Stepwise mutation of a minibinder against an ArsC family protein

Target, an ArsC family protein from Peptostreptococcus anaerobius: MNTLICYKKCTTCKAVEKLMKDQAIDYGIREIDKDNPTKDELKKWKEMSGLDLKRFFNTSGKIYKEMGLSKKLKDIPEDEQFDMLASDGMLVKRPILLLDDSRIFVGPDVKKYLLGELDEDK

Starting minibinder, 78 residues: SEEERRRLERRIRRILRYFAANLNEFAKENGVTSLKEDIREVYRRIQRGGLEDFERIFESMIRVMRRVLREALRLARQ

Predicted starting complex, target first:
Amino acid sequence: MNTLICYKKCTTCKAVEKLMKDQAIDYGIREIDKDNPTKDELKKWKEMSGLDLKRFFNTSGKIYKEMGLSKKLKDIPEDEQFDMLASDGMLVKRPILLLDDSRIFVGPDVKKYLLGELDEDK
Amino acid sequence: SEEERRRLERRIRRILRYFAANLNEFAKENGVTSLKEDIREVYRRIQRGGLEDFERIFESMIRVMRRVLREALRLARQ
């Protein structure tokens, strides 16, 4: 089962859904603001993805900016960063695509993956 | 090795997906709607196939691409 985690008013999320439908990919929707990621999930997803934890923050979002995280995040312990992300789904970067619980793509990487433009081997 | 095979499989699947995506966008931009399901089937084969299938999948995608091109040219002449 594939899961697309997104926010209903996000234009990027809408574009991703269109691509997935065009490509006949079956998926379920998980609303990031109503069924937000848990701390355990975020830890698992960071490990699965190999991404820096900052990539999981919605750095363009209002909450991120209001908290001044662009300058502070590097000084916050990682465990506390997970607590922050788990406390407010609107702080979490979207979209997130989970393929069969074995592969994960975050933010702009989702569209890049669907378009065959993502180098998954880094 | 098995690791090398999995890496090659991912790289080939990425390339095939890239071509399929560009084919799909070309069809949409040129009003070719009659081959939408054929393009979806290309995506399904790319997703489900492995190293043993990729050459055959690529050949089938080329056939769909030719049909899309012919239809686009037919529409442009109207």
């Amino acid at each position: 089962m594939n899961t697309l985690i997104c926010y209903k008013k996000c234009t990027t999320c809408k574009a991703v859904e269109k691509l997935m439908k065009d490509q006949a990919i079956d998926y379920g929707i998980r609303e990031i603001d109503k069924d937000n990621p848990t701390k355990d999930e975020l830890k698992k997803w960071k490990e699965m993805s190999g991404l820096d934890l900052k990539r999981f923050f919605n750095t363009s979002g209002k909450i991120y900016k209001e908290m001044g995280l662009s300058k502070k995040l590097k000084d916050i312990p990682e465990d506390e960063q997970f607590d922050m992300l788990a406390s407010d789904g609107m702080l979490v970067k979207r979209p997130i695509l989970l393929l069969d619980d074995s592969r994960i793509f975050v933010g702009p990487d989702v569209k890049k993956y669907l378009l065959g433009e993502l180098d998954e081997d880094k | 090795s098995e690791e090398e095979r999995r890496r090659l499989e991912r790289r080939i699947r990425r390339i095939l997906r890239y071509f399929a995506a560009n084919l799909n966008e070309f069809a949409k931009e040129n009003g070719v709607t009659s081959l939408k399901e054929d393009i979806r089937e290309v995506y399904r084969r790319i997703q489900r196939g492995g190293l043993e299938d990729f050459e055959r999948i690529f050949e089938s995608m080329i056939r769909v691409m030719r049909r899309v091109l012919r239809e686009a040219l037919r529409l442009a002449r109207q």

The site comprised two stretches of the target: a helix and adjoining loop from K18 to I25, and a helix (Y113 to L115) leading into an acidic C-terminal tail (G116 to D121). The binder's first helix lay along the tail and reached toward target D22, while its second helix met target K21, Q23 and A24. Every structure and binding outcome below was computed, and none was measured.

In step 1, when R17->Y was introduced into the starting design, the initial running best, predicted binding declined sharply. Binder R17, in the first helix, had hydrogen-bonded to target Q23 while resting against Y113, L114 and G116, linking both stretches of the site. The variant could not be placed reliably, and a rigid ring probably lacked the reach of arginine. R17 stayed.

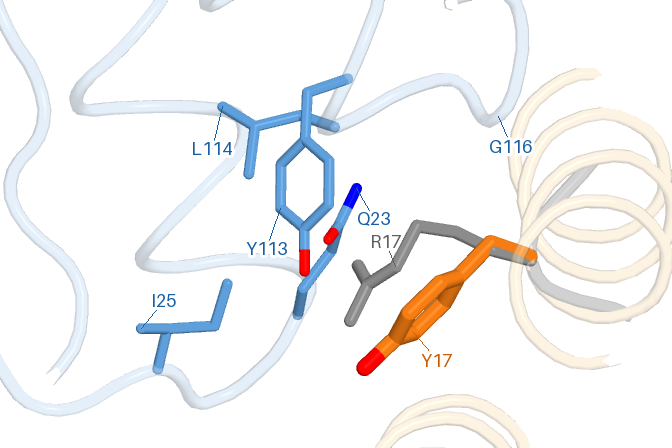
R17->Y laid onto the earlier design's pose near target Q23, Y113, L114 and G116, with the old side chain gray, the new one orange and target residues blue. Only one of the repeated predictions is pictured each time, with dashes for its possible hydrogen bonds; the description keeps to bonds found in a majority of the models.

In step 2, with the running best as the baseline, Y18->F left predicted affinity about the same. Either ring at this first-helix position lay against target G116 and E117, suggesting that the hydroxyl added little. The mutation was not adopted.

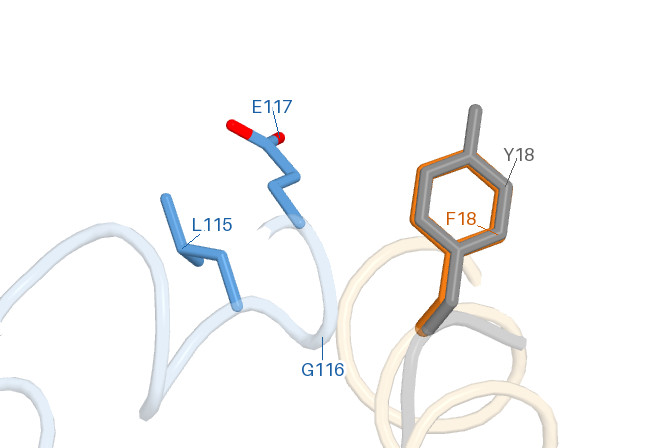
Y18->F beside target L115, G116 and E117.

In step 3, the predicted affinity conferred by R14->F with R40->K trailed that of the running best by a wide margin. Binder R14 had lain along target G116, L118 and D119, and R40, in the second helix, had hydrogen-bonded to the backbone of target K21 and touched A24. No dependable binding mode emerged. Phenylalanine removed a positive charge beside the acidic tail and lysine offered fewer hydrogen-bond donors, but their effects could not be separated. Both were discarded.

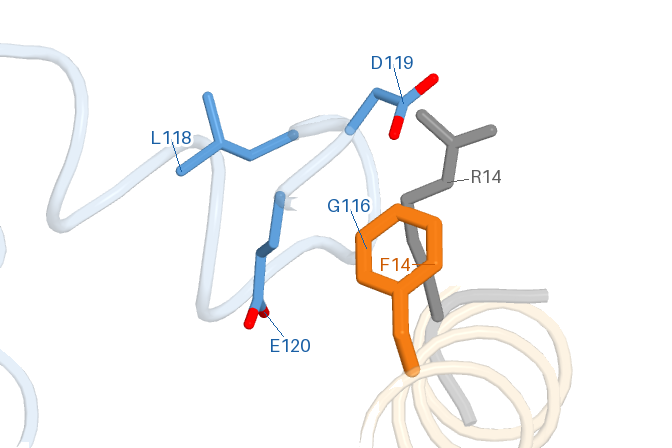
R14->F beside target G116, L118, D119 and E120.

In step 4, the variant carrying Y18->Q and R44->F was predicted to bind far less strongly. Binder Y18 had covered target G116 and E117, and R44, in the second helix, had rested on target A24. The modelled complex was too uncertain to show new contacts. Glycine leaves backbone exposed for a flat ring to cover, which glutamine may have done poorly, although F44 could also have been responsible. Neither was kept.

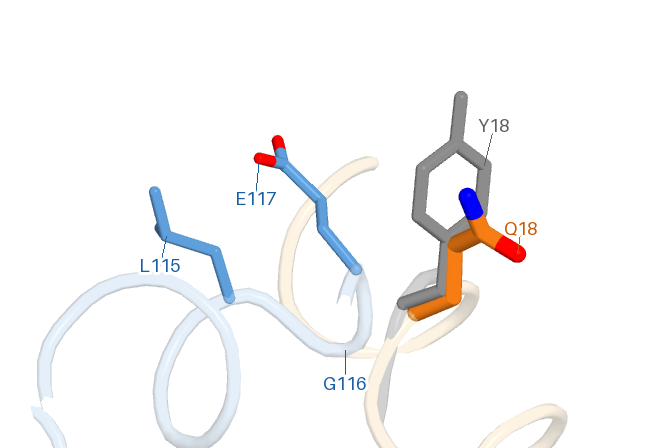
Y18->Q beside target L115, G116 and E117.

In step 5, against the target, the Y43->A variant performed far worse than the running best in prediction. Binder Y43 had extended from the second helix onto target Q23, and without its ring no trustworthy pose was found. A methyl group presumably could not fill that space, and the mutation was dropped.

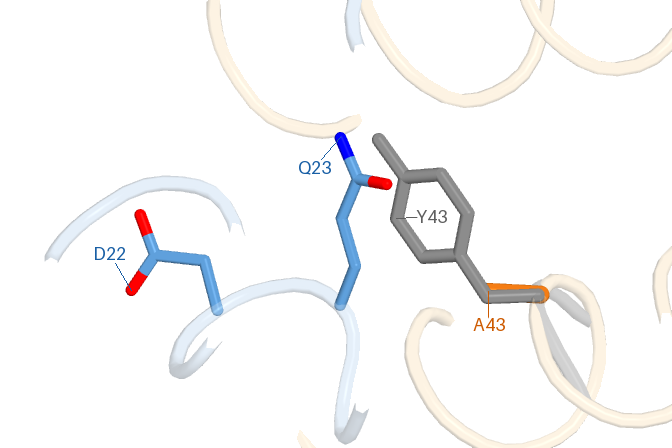
Y43->A laid onto the earlier design's pose near target D22 and Q23.

In step 6, when A21->V and N22->R were introduced into the running best, predicted binding improved greatly. Both lay in the first helix. Binder V21 met target L115 as alanine had, but with more hydrophobic surface. Binder N22 had made no lasting contact, whereas R22 formed a salt bridge with target E117 and a hydrogen bond to the L115 backbone. Binder R10 also gained contact with target E120, and Y43 with target D22. Closer packing and complementary charge were both plausible causes, and the pair was carried forward.

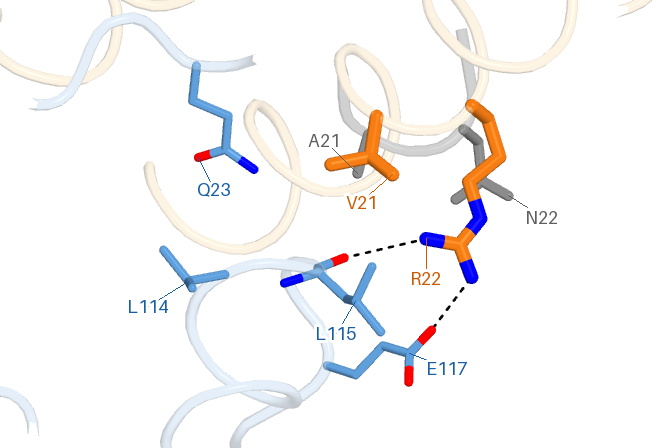
A21->V and N22->R beside target Q23, L114, L115 and E117.

In step 7, with the updated running best as the baseline, Y43->F raised predicted affinity. Tyrosine had touched target D22 and Q23, while phenylalanine touched only Q23, so the contacts did not explain the gain. Taken with the alanine result, it suggested that the ring mattered and that the hydroxyl, which made no hydrogen bond to the target, was a liability. F43 joined the running best.

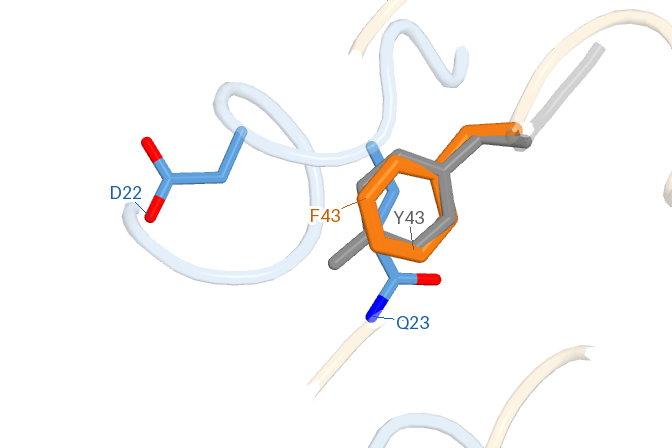
Y43->F beside target D22 and Q23.

In step 8, the predicted affinity conferred by Y18->E with V21->I fell far short of that of the running best. Binder I21 still met target L115, but E18 only grazed G116 and no longer lay against E117. Binder R7, R10 and R11 all lost hold of target D121, and binder K36 came near the like-charged target K18, although R14 gained contact with target E120. Replacing a ring with an acid beside the acidic tail was the likelier cause, but isoleucine was not tested alone. Both were rejected.

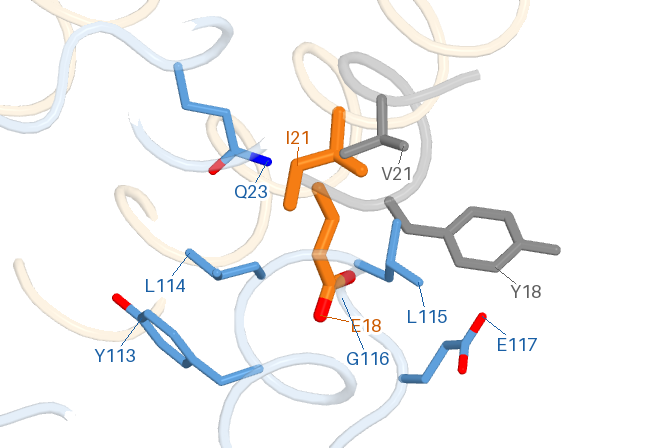
Y18->E and V21->I beside target Y113, L114, L115, G116 and E117.

In step 9, the R44->A variant was predicted to bind less strongly. Binder R44 had rested on target A24, whereas alanine merely brushed Q23. The long arginine side chain apparently supplied useful packing even without a salt bridge, and it was retained.

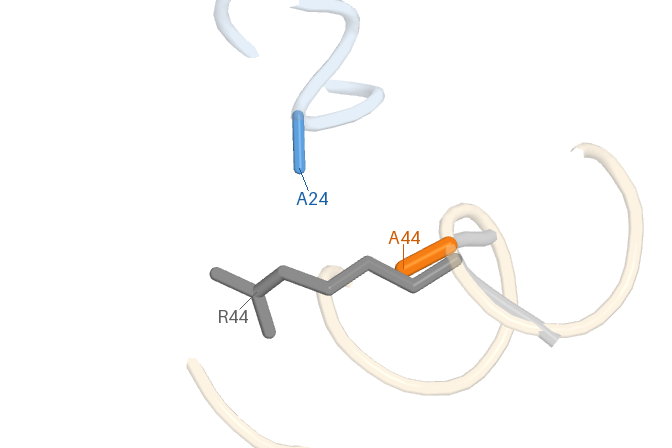
R44->A beside target A24.

In step 10, against the target, the variant with K28->E and M61->L performed better than the running best in prediction. Binder K28, in the first helix, had paired with target D22 while sitting near the like-charged target K18. Glutamate reversed this arrangement, pairing with K18 and sitting near D22, and binder N24 gained a hydrogen bond to target D22. Position 61, in the third helix, had no regular contact with the target before or after. The new polar network offered the more direct explanation, but an indirect effect of L61 could not be excluded. Both were carried forward.

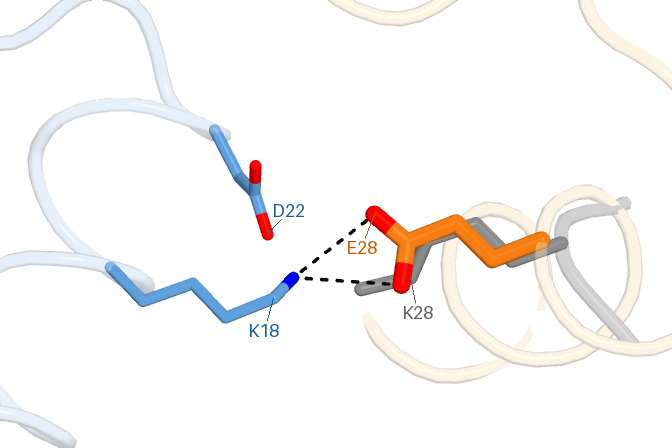
K28->E beside target K18 and D22.

In step 11, when Y18->F and N24->V were introduced into the running best, predicted binding held steady. Binder F18 preserved the contacts with target G116 and E117. At binder position 24, in the first helix, valine replaced the hydrogen bond to target D22 with simple packing, implying that this bond was dispensable or compensated. The running best was unchanged.

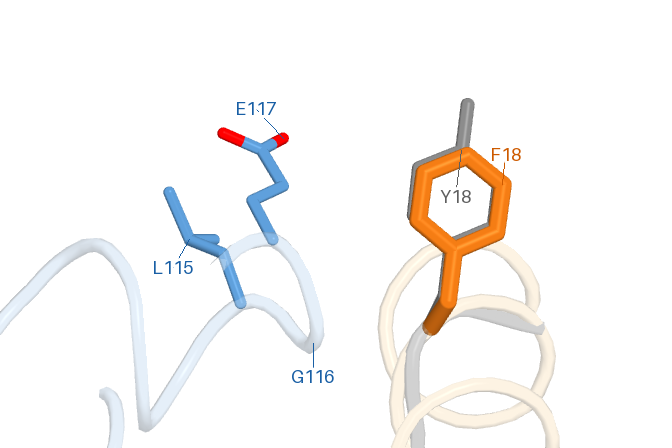
Y18->F beside target L115, G116 and E117.

In step 12, with the running best as the baseline, R22->Y with E28->R lowered predicted affinity substantially. The salt bridges from binder R22 to target E117 and from binder E28 to target K18 disappeared, and neither replacement engaged the target consistently. Binder N24 also lost its hydrogen bond to target D22. New contacts from binder R14 to target L118 and D119 evidently did not compensate. The loss could not be assigned to either mutation alone, and neither was kept.

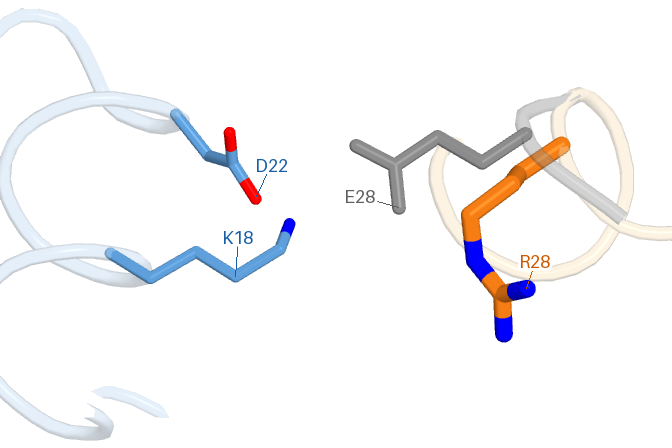
E28->R beside target K18 and D22.

In step 13, the predicted affinity conferred by Y18->F with L75->R roughly equalled that of the running best. Binder F18 again covered target G116 and E117. Position 75, in the third helix, stayed out of the interface as either leucine or arginine, which probably explained why the added charge brought no benefit. The pair was not adopted.

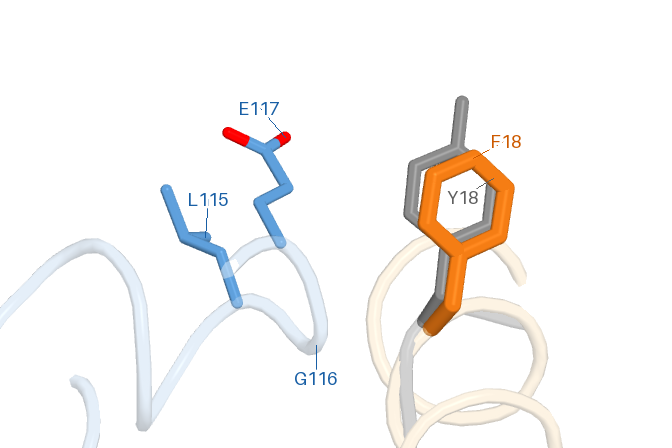
Y18->F beside target L115, G116 and E117.

In step 14, the variant carrying Y18->F and R22->K was predicted to bind about as strongly. Binder F18 packed as before, but K22 did not maintain the salt bridge to target E117 or any other persistent contact. That bridge therefore appeared nonessential, although lysine may have preserved a looser attraction to the acidic tail. Y18 and R22 remained.

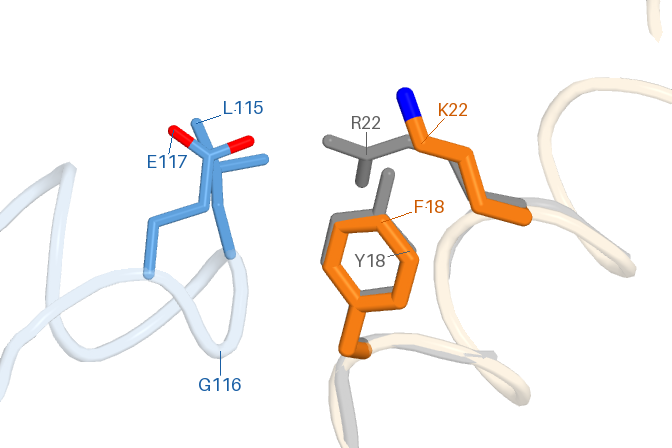
Y18->F and R22->K beside target L115, G116 and E117.

In step 15, against the target, the variant with R10->Y and N24->Q performed worse than the running best in prediction. Binder Y10, early in the first helix, kept contact with target E120 but exchanged the salt bridge to D121 for a hydrogen bond to the L118 backbone. Binder Q24 touched target D22 and hydrogen-bonded to its backbone. Elsewhere, binder R11 switched from target D121 to E120, binder R13 approached the like-charged target R103, and binder E28 lost its salt bridge to target K18. Poorer charge pairing at both ends of the interface may have outweighed the new bonds, and both mutations were discarded.

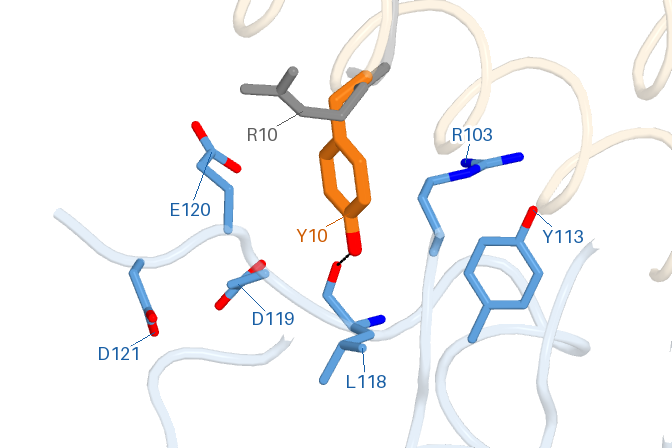
R10->Y beside target R103, Y113, L118, D119, E120 and D121.

In step 16, when Y18->F was introduced alone into the running best, predicted binding was essentially unchanged. The ring still lay on target G116 and E117. Binder R14 gained a hydrogen bond to the target G116 backbone and contact with L118, with no evident benefit. Y18 was kept.

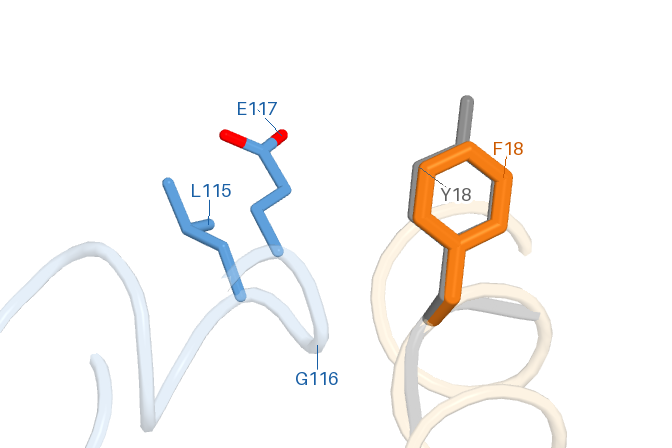
Y18->F beside target L115, G116 and E117.

In step 17, with the running best as the baseline, E28->D with F43->V lowered predicted affinity severely. Binder E28 had reached target K18, and F43 had by then been modelled against both target D22 and Q23. The variant had no well-defined placement. Aspartate may have been too short for the salt bridge, and losing the ring echoed the result with Y43->A, but the two effects were not separated. Both were rejected.

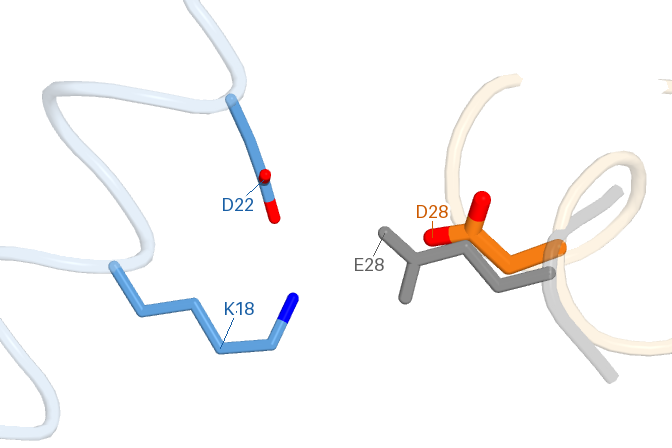
E28->D beside target K18 and D22.

In step 18, the predicted affinity conferred by R14->L lay far below that of the running best. Leucine kept the arginine's contact with target G116 and added one with L118, yet binder R11 lost its salt bridge to target D121 and binder R17 lost contact with target L114. As with the variant containing F14, removing positive charge beside the acidic tail was a plausible cause. R14 stayed.

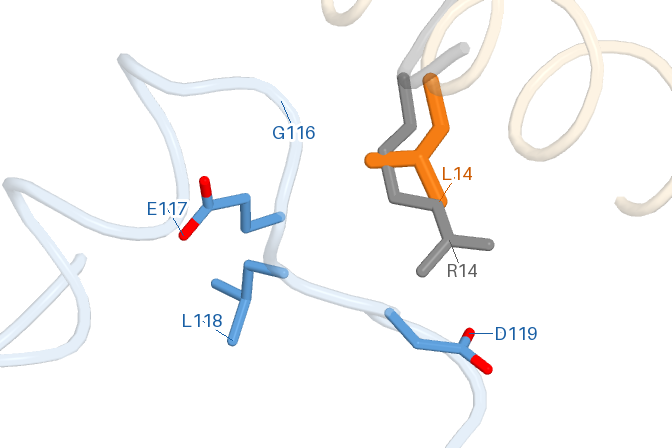
R14->L beside target G116, E117, L118 and D119.

The best design overall was the one from step 10. It carried A21->V, N22->R, K28->E, Y43->F and M61->L, had a confidently modelled interface, and was predicted to bind far better than the starting design.

Final sequence: SEEERRRLERRIRRILRYFAVRLNEFAEENGVTSLKEDIREVFRRIQRGGLEDFERIFESLIRVMRRVLREALRLARQ

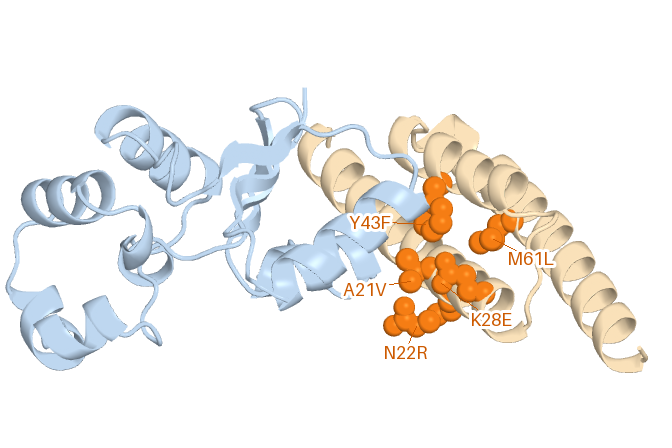
The whole final complex, with the target pale blue, the binder pale orange and side chains that differ from the start shown as orange spheres.

The predictions favored a first helix that presented positive charge to the target's acidic tail. Binder R7, R10 and R11 gathered around target D121, and single mutations supported arginine at binder position 14, over target G116, and at 17, between target Q23 and Y113. Binder position 18 suited an aromatic ring over target G116 and E117, with tyrosine and phenylalanine interchangeable. Valine at binder position 21, against target L115, and arginine at 22, near target E117, were favored as a pair, and lysine was tolerated at 22.

At the other stretch of the site, the predictions favored glutamate at binder position 28 facing target K18, although it arrived together with L61, while position 24 accepted asparagine or valine. The second helix was best served by phenylalanine at 43 against target Q23 and a long arginine at 44 against target A24. Binder R40, bonded to the target K21 backbone, was never varied alone. The predictions disfavored replacing R14 or R17 with the uncharged residues tried and shrinking positions 43 or 44. With less certainty, since the mutations came in pairs, they also disfavored glutamine or glutamate at 18 and arginine or aspartate at 28.